# Designing a nanobody against an EthD domain-containing protein

The target was an EthD domain-containing protein from Comamonadaceae.

Target sequence: MLHSHLPTDVLLLRMRVAPDALNSLRKCLEGLPDLRDLGASPGRCAWLKETGTAYVYLDLPERIALPVLAPESVAGLSAMGVGVELSRLALMQTLDGASHGQHPAVHYAVEMTPQAGWEAELQHWYAREHLPGLAGVPGCVRAQRFLNYDTGPSSLACYDLVDAQAMGSPPWLAVRNTAWSSRVRPRFTATVRTMFSLVD

Starting nanobody, numbered sequentially along the chain: QVQLQESGGGLVQAGGSLRLSCKASGILSRFGLTTWYRQAPGKERELVALISRAGIAETVDSVKGRFTISRDNVQNTVYLEMNNLKPEDTAVYYCNALGLRSPAEYWGQGTQVTVSS

Folding the sequences together gives this model.
Amino acid sequence: MLHSHLPTDVLLLRMRVAPDALNSLRKCLEGLPDLRDLGASPGRCAWLKETGTAYVYLDLPERIALPVLAPESVAGLSAMGVGVELSRLALMQTLDGASHGQHPAVHYAVEMTPQAGWEAELQHWYAREHLPGLAGVPGCVRAQRFLNYDTGPSSLACYDLVDAQAMGSPPWLAVRNTAWSSRVRPRFTATVRTMFSLVD
Amino acid sequence: QVQLQESGGGLVQAGGSLRLSCKASGILSRFGLTTWYRQAPGKERELVALISRAGIAETVDSVKGRFTISRDNVQNTVYLEMNNLKPEDTAVYYCNALGLRSPAEYWGQGTQVTVSS
């Protein structure tokens, strides 16, 4: 009795994709019947050329409760790339940034799992201070945070940025250097930080 | 405008139970996070429990096992069920909500909980 349907806002597709496959990726995903039946459609597509890593955010039209979705159980999905993983995400917060309305070129993702006993403090800090603070940095177009129910770190915070210069700018560092941030960030485990290019 | 209204506070003997309610005048799904805080006389306001839009509930260690937070999206109400109450739980309990799609923050006016020994 471990099976549970969890409230899901986004399906995150993670895989490695060659450069020459990127242009058709969105159309190929739109053609998969199982994804169409869920109403899942590709939104943001982020790609890291150094490793070929792609994150594709498959948007759902509304929050729905879903069981675990193995990539093999979604016809055609495993053929889209190498090392295909599919994760259910719950949207925790989504904020327009200071540069809302500008076209983002990069997608900065911070994935981590809080140290045991720090789950409430992490949620509190992200929601009240950190995500709003980073959204307010010039160059940030949108800031979002998700809970990942499946493979990988349990927290995904991501920032659509006009360019990579926003990350590490003086206003960005001021947000990262608050007293609260200094108490919470040492409690990050399994941390992965990735600066992707956004793919149209 | 969204307003939060707490109810359910009162006087109870140690070991007793209370259920606090936080009713939103709008739709709860517009909030990313709803939080209960408490403030005892002469002390700083402290986090007690929170529940996300996804229904992920967390409580602080000092009340874990005794307090449960939950939400009812039909009635747009968040609950704090408090069991095995102790005199140190005496405080004004405040409901807070943070916007899902904006940094807006909303506070209730608080409800007094008094636990007598």

All structures and outcomes described here are a structural model's predictions, plausible but untested by experiment.

## Variant 1

The nanobody first received G99→S/E105→Q in CDR3. G99 had grazed target Q93, and E105 had formed a salt bridge with target R128. The pair was predicted to be tolerated without gain, so the starting design remained the incumbent. S99 added no contact, while Q105 hydrogen-bonded to target R128, suggesting that a neutral polar partner could serve there.

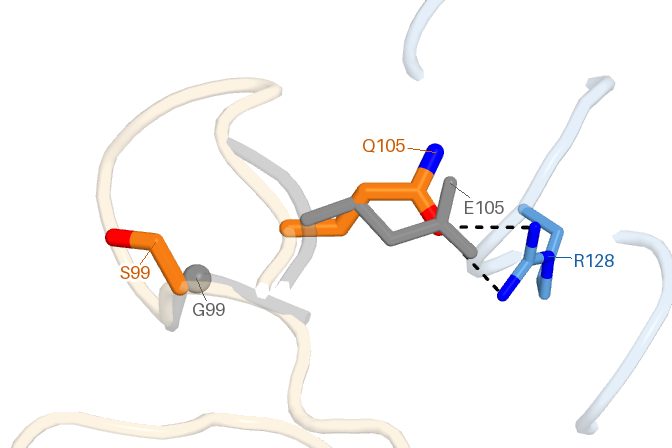
E105→Q/G99→S beside target R128, with old side chains gray, new ones orange and target residues blue. The close-ups each come from a single predicted structure, whose polar contacts are dashed; the description keeps to bonds found in a majority of the models.

## Variant 2

R53→W/L98→V altered CDR2 and CDR3. R53 had formed a salt bridge with target D9 while lying against the like-charged target R63, and L98 had touched target A127 and R128. Predicted affinity held about level, and neither substitution was kept. W53 traded both charge interactions for contact with target L91, V98 lost target A127, and new contacts appeared elsewhere. Gains and losses may have cancelled.

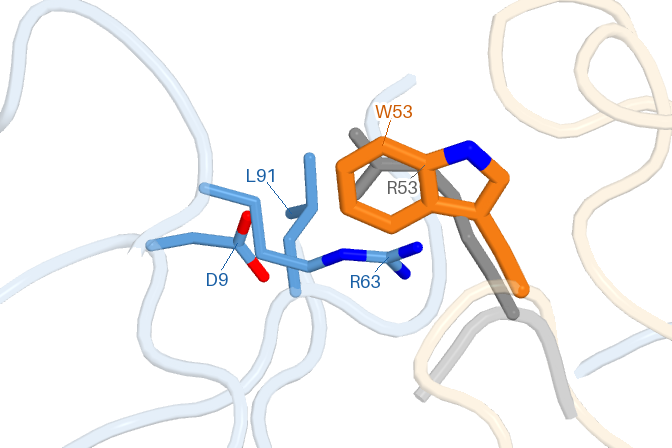
R53→W with target D9, R63 and L91.

## Variant 3

In G32→A/I56→H, the CDR1 glycine had scarcely reached target M92, and the CDR2 isoleucine had rested on target L147. The predicted effect was positive, making this variant the incumbent. A32 lay against target Q93, while H56 only brushed target Q123. Binder L33 also gained target H124, and binder G99 formed a backbone hydrogen bond to target Q93. Alanine may have steadied the loops, although neither substitution was tested alone.

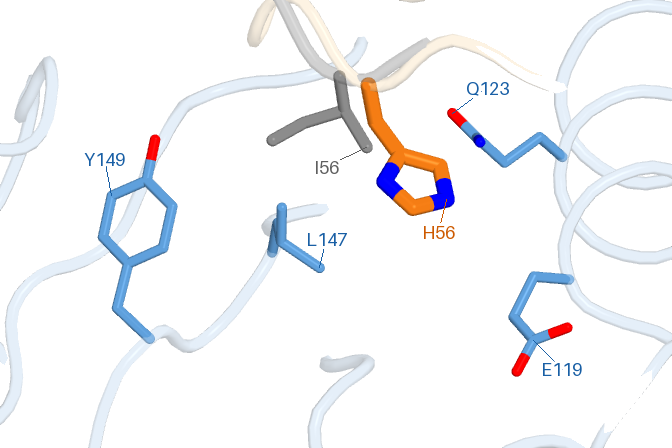
I56→H among target E119, Q123, L147 and Y149.

## Variant 4

S52→G/E58→L changed CDR2, where S52 had lightly touched target M92 and Q123, and E58 had sat on target A120 near the acidic E119. The pair was predicted to be advantageous and was carried forward. G52 kept the same faint contacts, while L58 lay against target E119 and A120. Replacing a carboxylate with a nonpolar group plausibly relieved repulsion at this helix, though glycine may also have contributed.

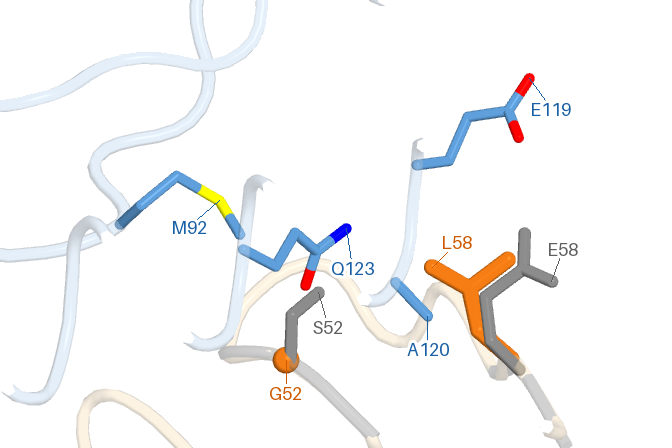
E58→L/S52→G with target M92, E119, A120 and Q123.

## Variant 5

R53→W/R101→Y replaced two arginines. R53 had engaged target D9, R63 and the L91 backbone, and R101 in CDR3 had leaned on target T94. Predicted affinity fell sharply, and the incumbent stood. The variant could not be placed reliably, so no contacts explained the loss. Because W53 had been tolerated in variant 2, the tyrosine or the changed background may have mattered.

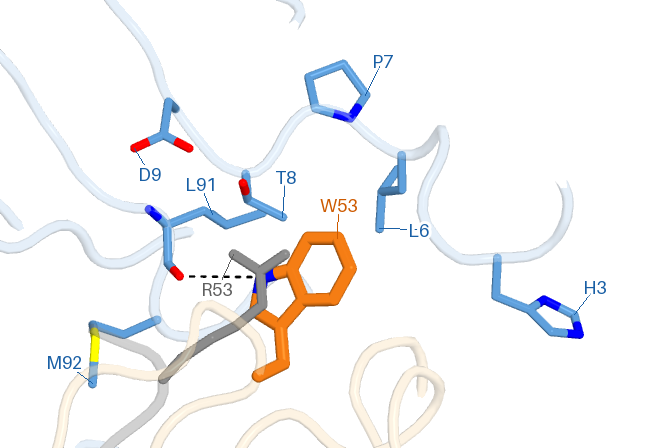
R53→W with target H3, L6, P7, T8, D9, L91 and M92.

## Variant 6

L33→R/S102→R introduced two arginines. L33 in CDR1 had nestled against target H124 and A127, whereas S102 in CDR3 had skimmed target T94 and L95. The predicted effect was strongly negative, and the pair was discarded. No dependable binding mode emerged. One possible cause was a long, positive side chain forced into a leucine's place near target R128.

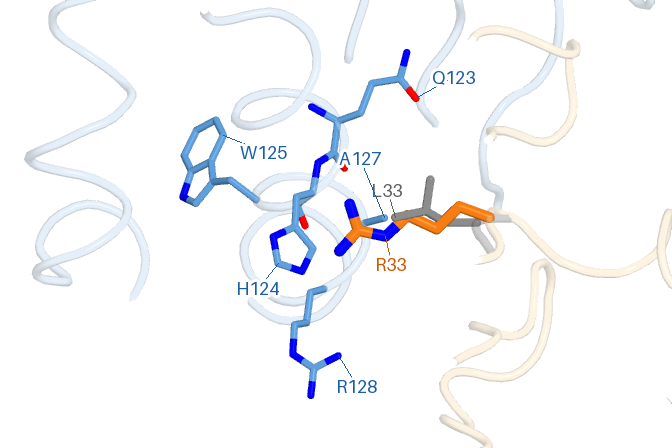
L33→R, overlaid on the incumbent's pose, with target Q123, H124, W125, A127 and R128.

## Variant 7

R53→K/P103→E exchanged the arginine that bridged to target D9 and a CDR3 proline marginally touching target L95 and P132. The combination was predicted to be severely damaging and was not retained. Its position on the target was uncertain. Lysine preserves charge but not arginine's hydrogen-bond geometry, and removing proline can loosen a loop, so either could have contributed.

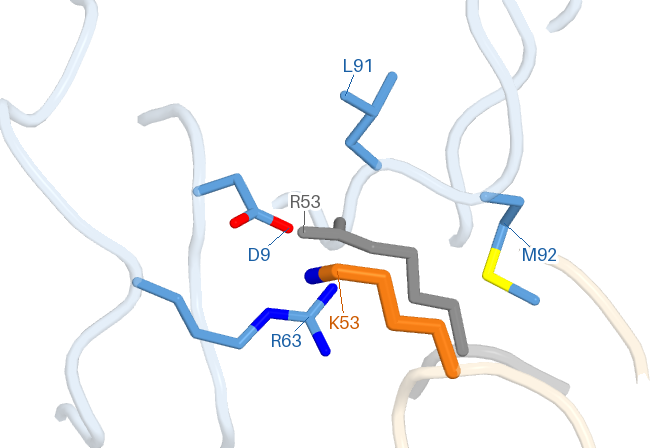
R53→K, overlaid on the incumbent's pose, with target D9, R63, L91 and M92.

## Variant 8

Two leucines changed in L50→W/L100→T. L50 in CDR2 had covered target A120, Q123 and H124. L100 in CDR3 had contacted target L91 and Q93 and paired its backbone with that of target T94. Predicted affinity fell steeply, leaving the incumbent in place. No trustworthy complex resulted. Tryptophan may have crowded the helix, or threonine may have offered the strand too little nonpolar surface.

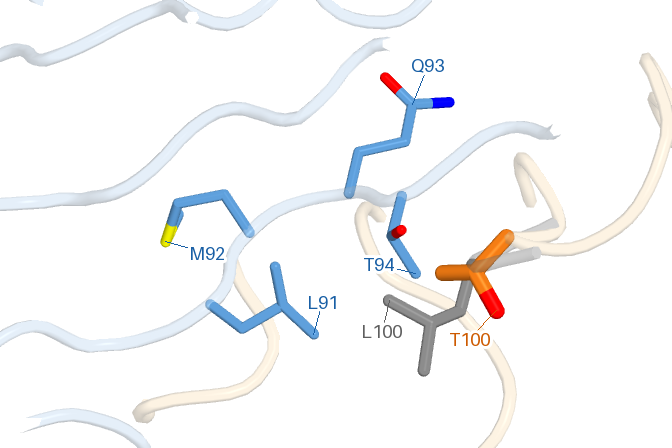
L100→T, overlaid on the incumbent's pose, with target L91, M92, Q93 and T94.

## Variant 9

R53→W/S102→I replaced the partner of target D9 and the serine at the edge of target T94 and L95. A large negative effect was predicted, and the variant was dropped. Without a reliable structure, the cause stayed open. Both W53 variants of this incumbent had fared poorly, hinting that it accommodated tryptophan less readily than the starting design did.

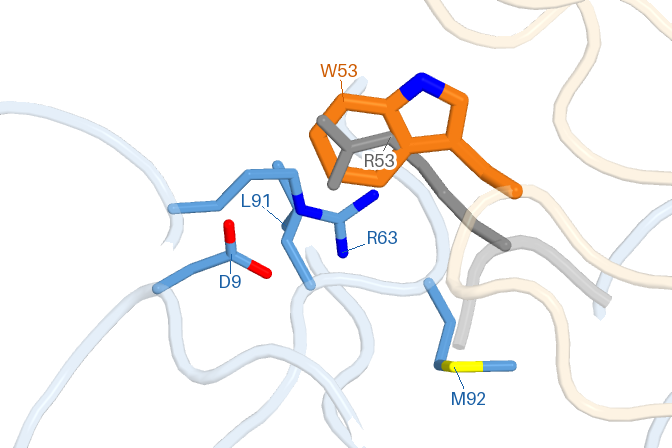
R53→W beside target D9, R63, L91 and M92.

## Variant 10

L98→I/P103→L altered CDR3, where L98 had lain against target A127 and R128, and P103 had grazed target L95 and P132. The pair was predicted to be highly damaging and was set aside. Its contacts could not be assigned. Both positions remained nonpolar, so isoleucine's branching near the backbone or the loss of proline's rigidity may have reshaped the loop.

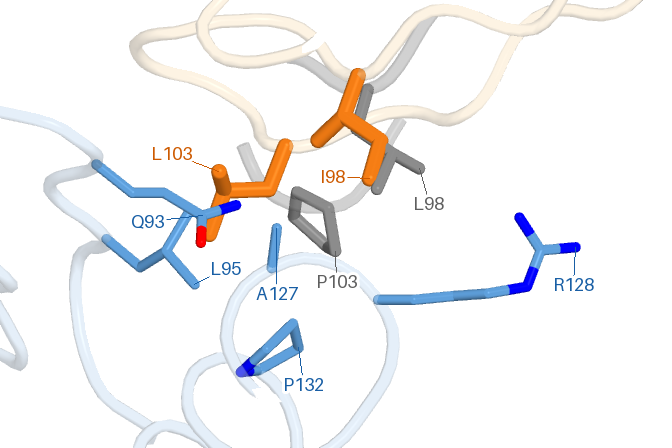
P103→L/L98→I, overlaid on the incumbent's pose, with target Q93, L95, A127, R128 and P132.

## Variant 11

A32→G/L58→E restored two starting residues. A32 had contacted target Q93, and L58 target E119 and A120. Predicted affinity fell, so A32 and L58 stayed. E58 again faced the negative target E119, binder L33 lost target H124, and binder G99 lost its hydrogen bond to target Q93. This supported the readings of variants 3 and 4 without separating the two effects.

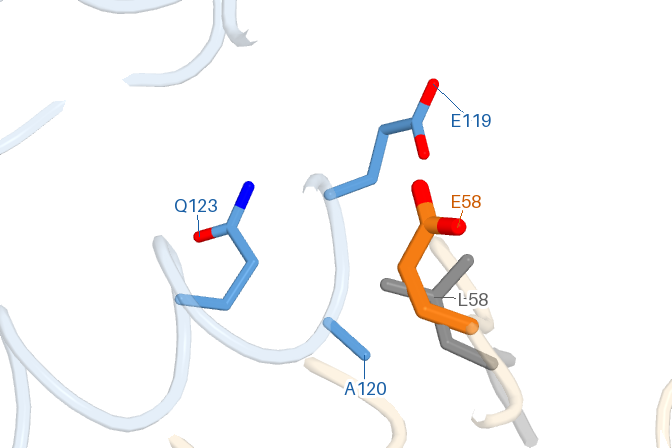
L58→E with target E119, A120 and Q123.

## Variant 12

L50→K/N96→I replaced the leucine over target A120, Q123 and H124, and a CDR3 asparagine that just reached target R128. The incumbent remained, as the predicted effect was strongly negative. No convincing arrangement was found. Burying lysine's charge against the helix could have been costly, though I96 might also have disturbed CDR3.

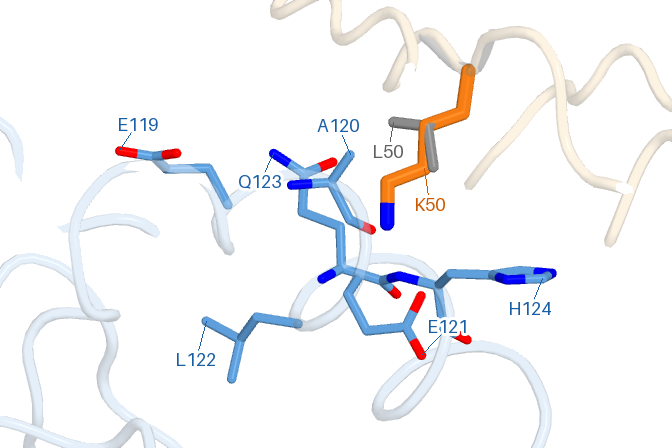
L50→K, overlaid on the incumbent's pose, with target residues E119 through H124.

## Variant 13

Before G52→W/R101→N, the glycine had made glancing contact with target M92 and Q123, and the arginine had rested on target T94. Predicted affinity fell markedly, and neither substitution survived. W52 pressed against target M92, Q123 and A127, but binder L33 lost target H124 and A127, and N101 only skimmed target T94 and L95. The indole may have displaced L33 while the shorter asparagine gave up strand contact.

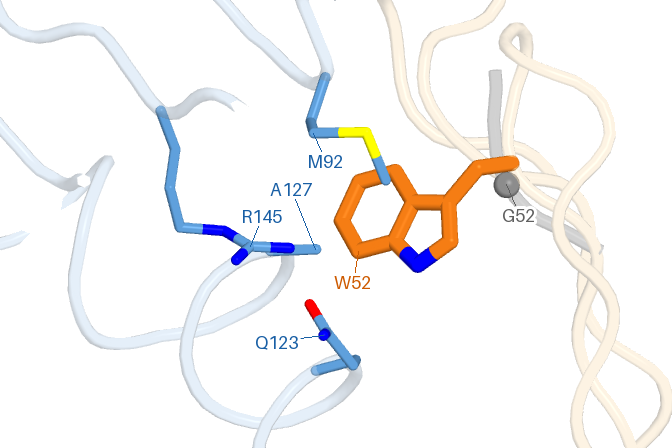
G52→W among target M92, Q123, A127 and R145.

## Variant 14

L58→E/R101→N changed the leucine on target E119 and A120 and the arginine on target T94. This variant was predicted to be very damaging and was rejected. E58 again approached target E119, N101 hardly reached the strand, and binder G99 lost its bond to target Q93. The decline exceeded that of variant 11, which also carried E58, suggesting that R101 mattered.

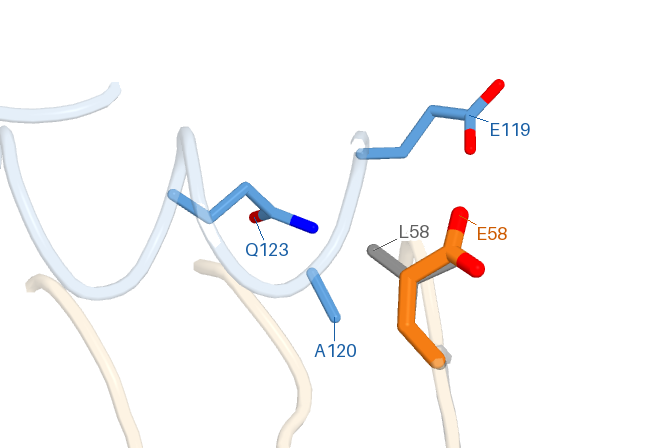
L58→E beside target E119, A120 and Q123.

## Variant 15

In R53→S/G99→M, the arginine had bridged to target D9 while lying close to target R63, and the glycine backbone had bonded to target Q93. Predicted affinity rose, and the variant became the incumbent. S53 lost the salt bridge but kept hydrogen bonds to target R63 and the L91 backbone, adding another to R63. M99 merely grazed target Q93, while binder L33 gained target Q123. Exchanging repulsion for a hydrogen bond was a plausible benefit, although methionine's share was unknown.

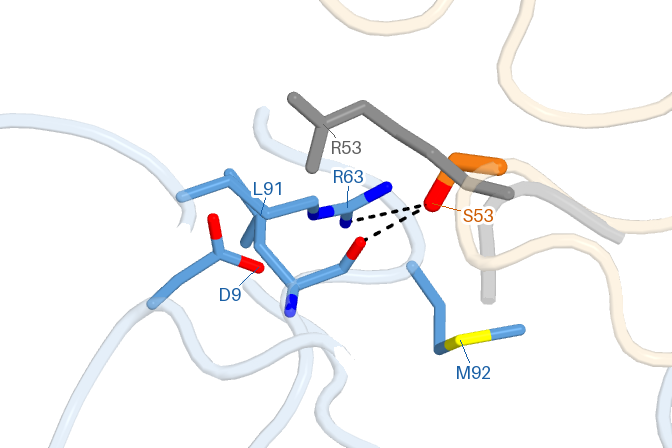
R53→S with target D9, R63, L91 and M92.

## Variant 16

S53→G/H56→I replaced the serine bonded to target R63 and L91 and the histidine that by then rested on target L147. The predicted effect was negative, and the incumbent was kept. I56 still contacted target L147, but G53 retained only the backbone bond to target R63. Losing serine's hydroxyl therefore seemed the likelier cause.

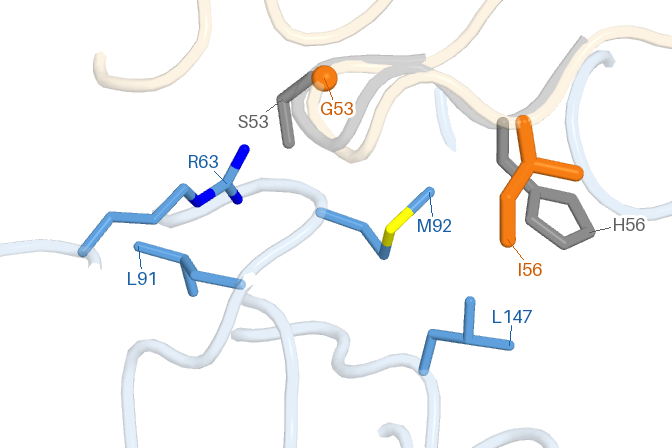
S53→G/H56→I with target R63, L91, M92 and L147.

## The final design and what the target favors

Variant 15 was the best overall. It carried G32→A/S52→G/R53→S/I56→H/E58→L/G99→M, had a confidently modelled interface, and was predicted to bind far better than the starting nanobody.

Final sequence: QVQLQESGGGLVQAGGSLRLSCKASGILSRFALTTWYRQAPGKERELVALIGSAGHALTVDSVKGRFTISRDNVQNTVYLEMNNLKPEDTAVYYCNALMLRSPAEYWGQGTQVTVSS

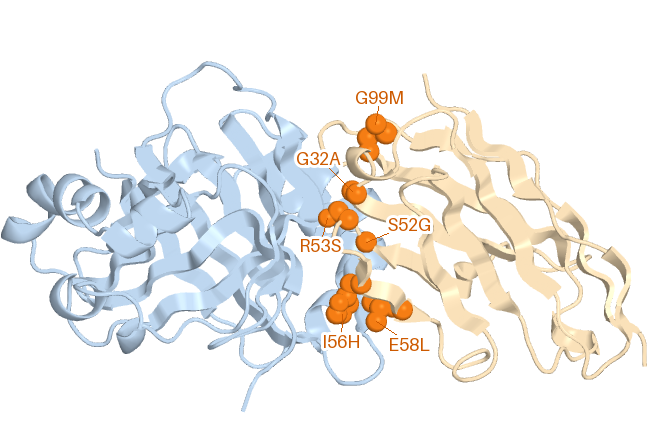
The final complex, with the target pale blue, the binder pale orange and side chains differing from the start as orange spheres.

The predictions favor leucines at binder positions 33, 50, 58 and 98 against the target's helical surface from E119 to R128. Binder Y37 and L47, never varied, also meet that surface, and position 105 supplies an acidic or neutral polar partner for target R128. Along the target's L91–T94 strand, the preferred binder residues are a small A32, a nonpolar L100 with its backbone hydrogen bond, and a long R101. Near target R63, the predictions favor a small, neutral hydrogen-bonding residue at binder position 53.

Because substitutions came in pairs, individual warnings remain inferences. The predictions argue against an acid at binder position 58, positive charge at 33 or 50, tryptophan at 50 or 52, shortening R101 and replacing P103.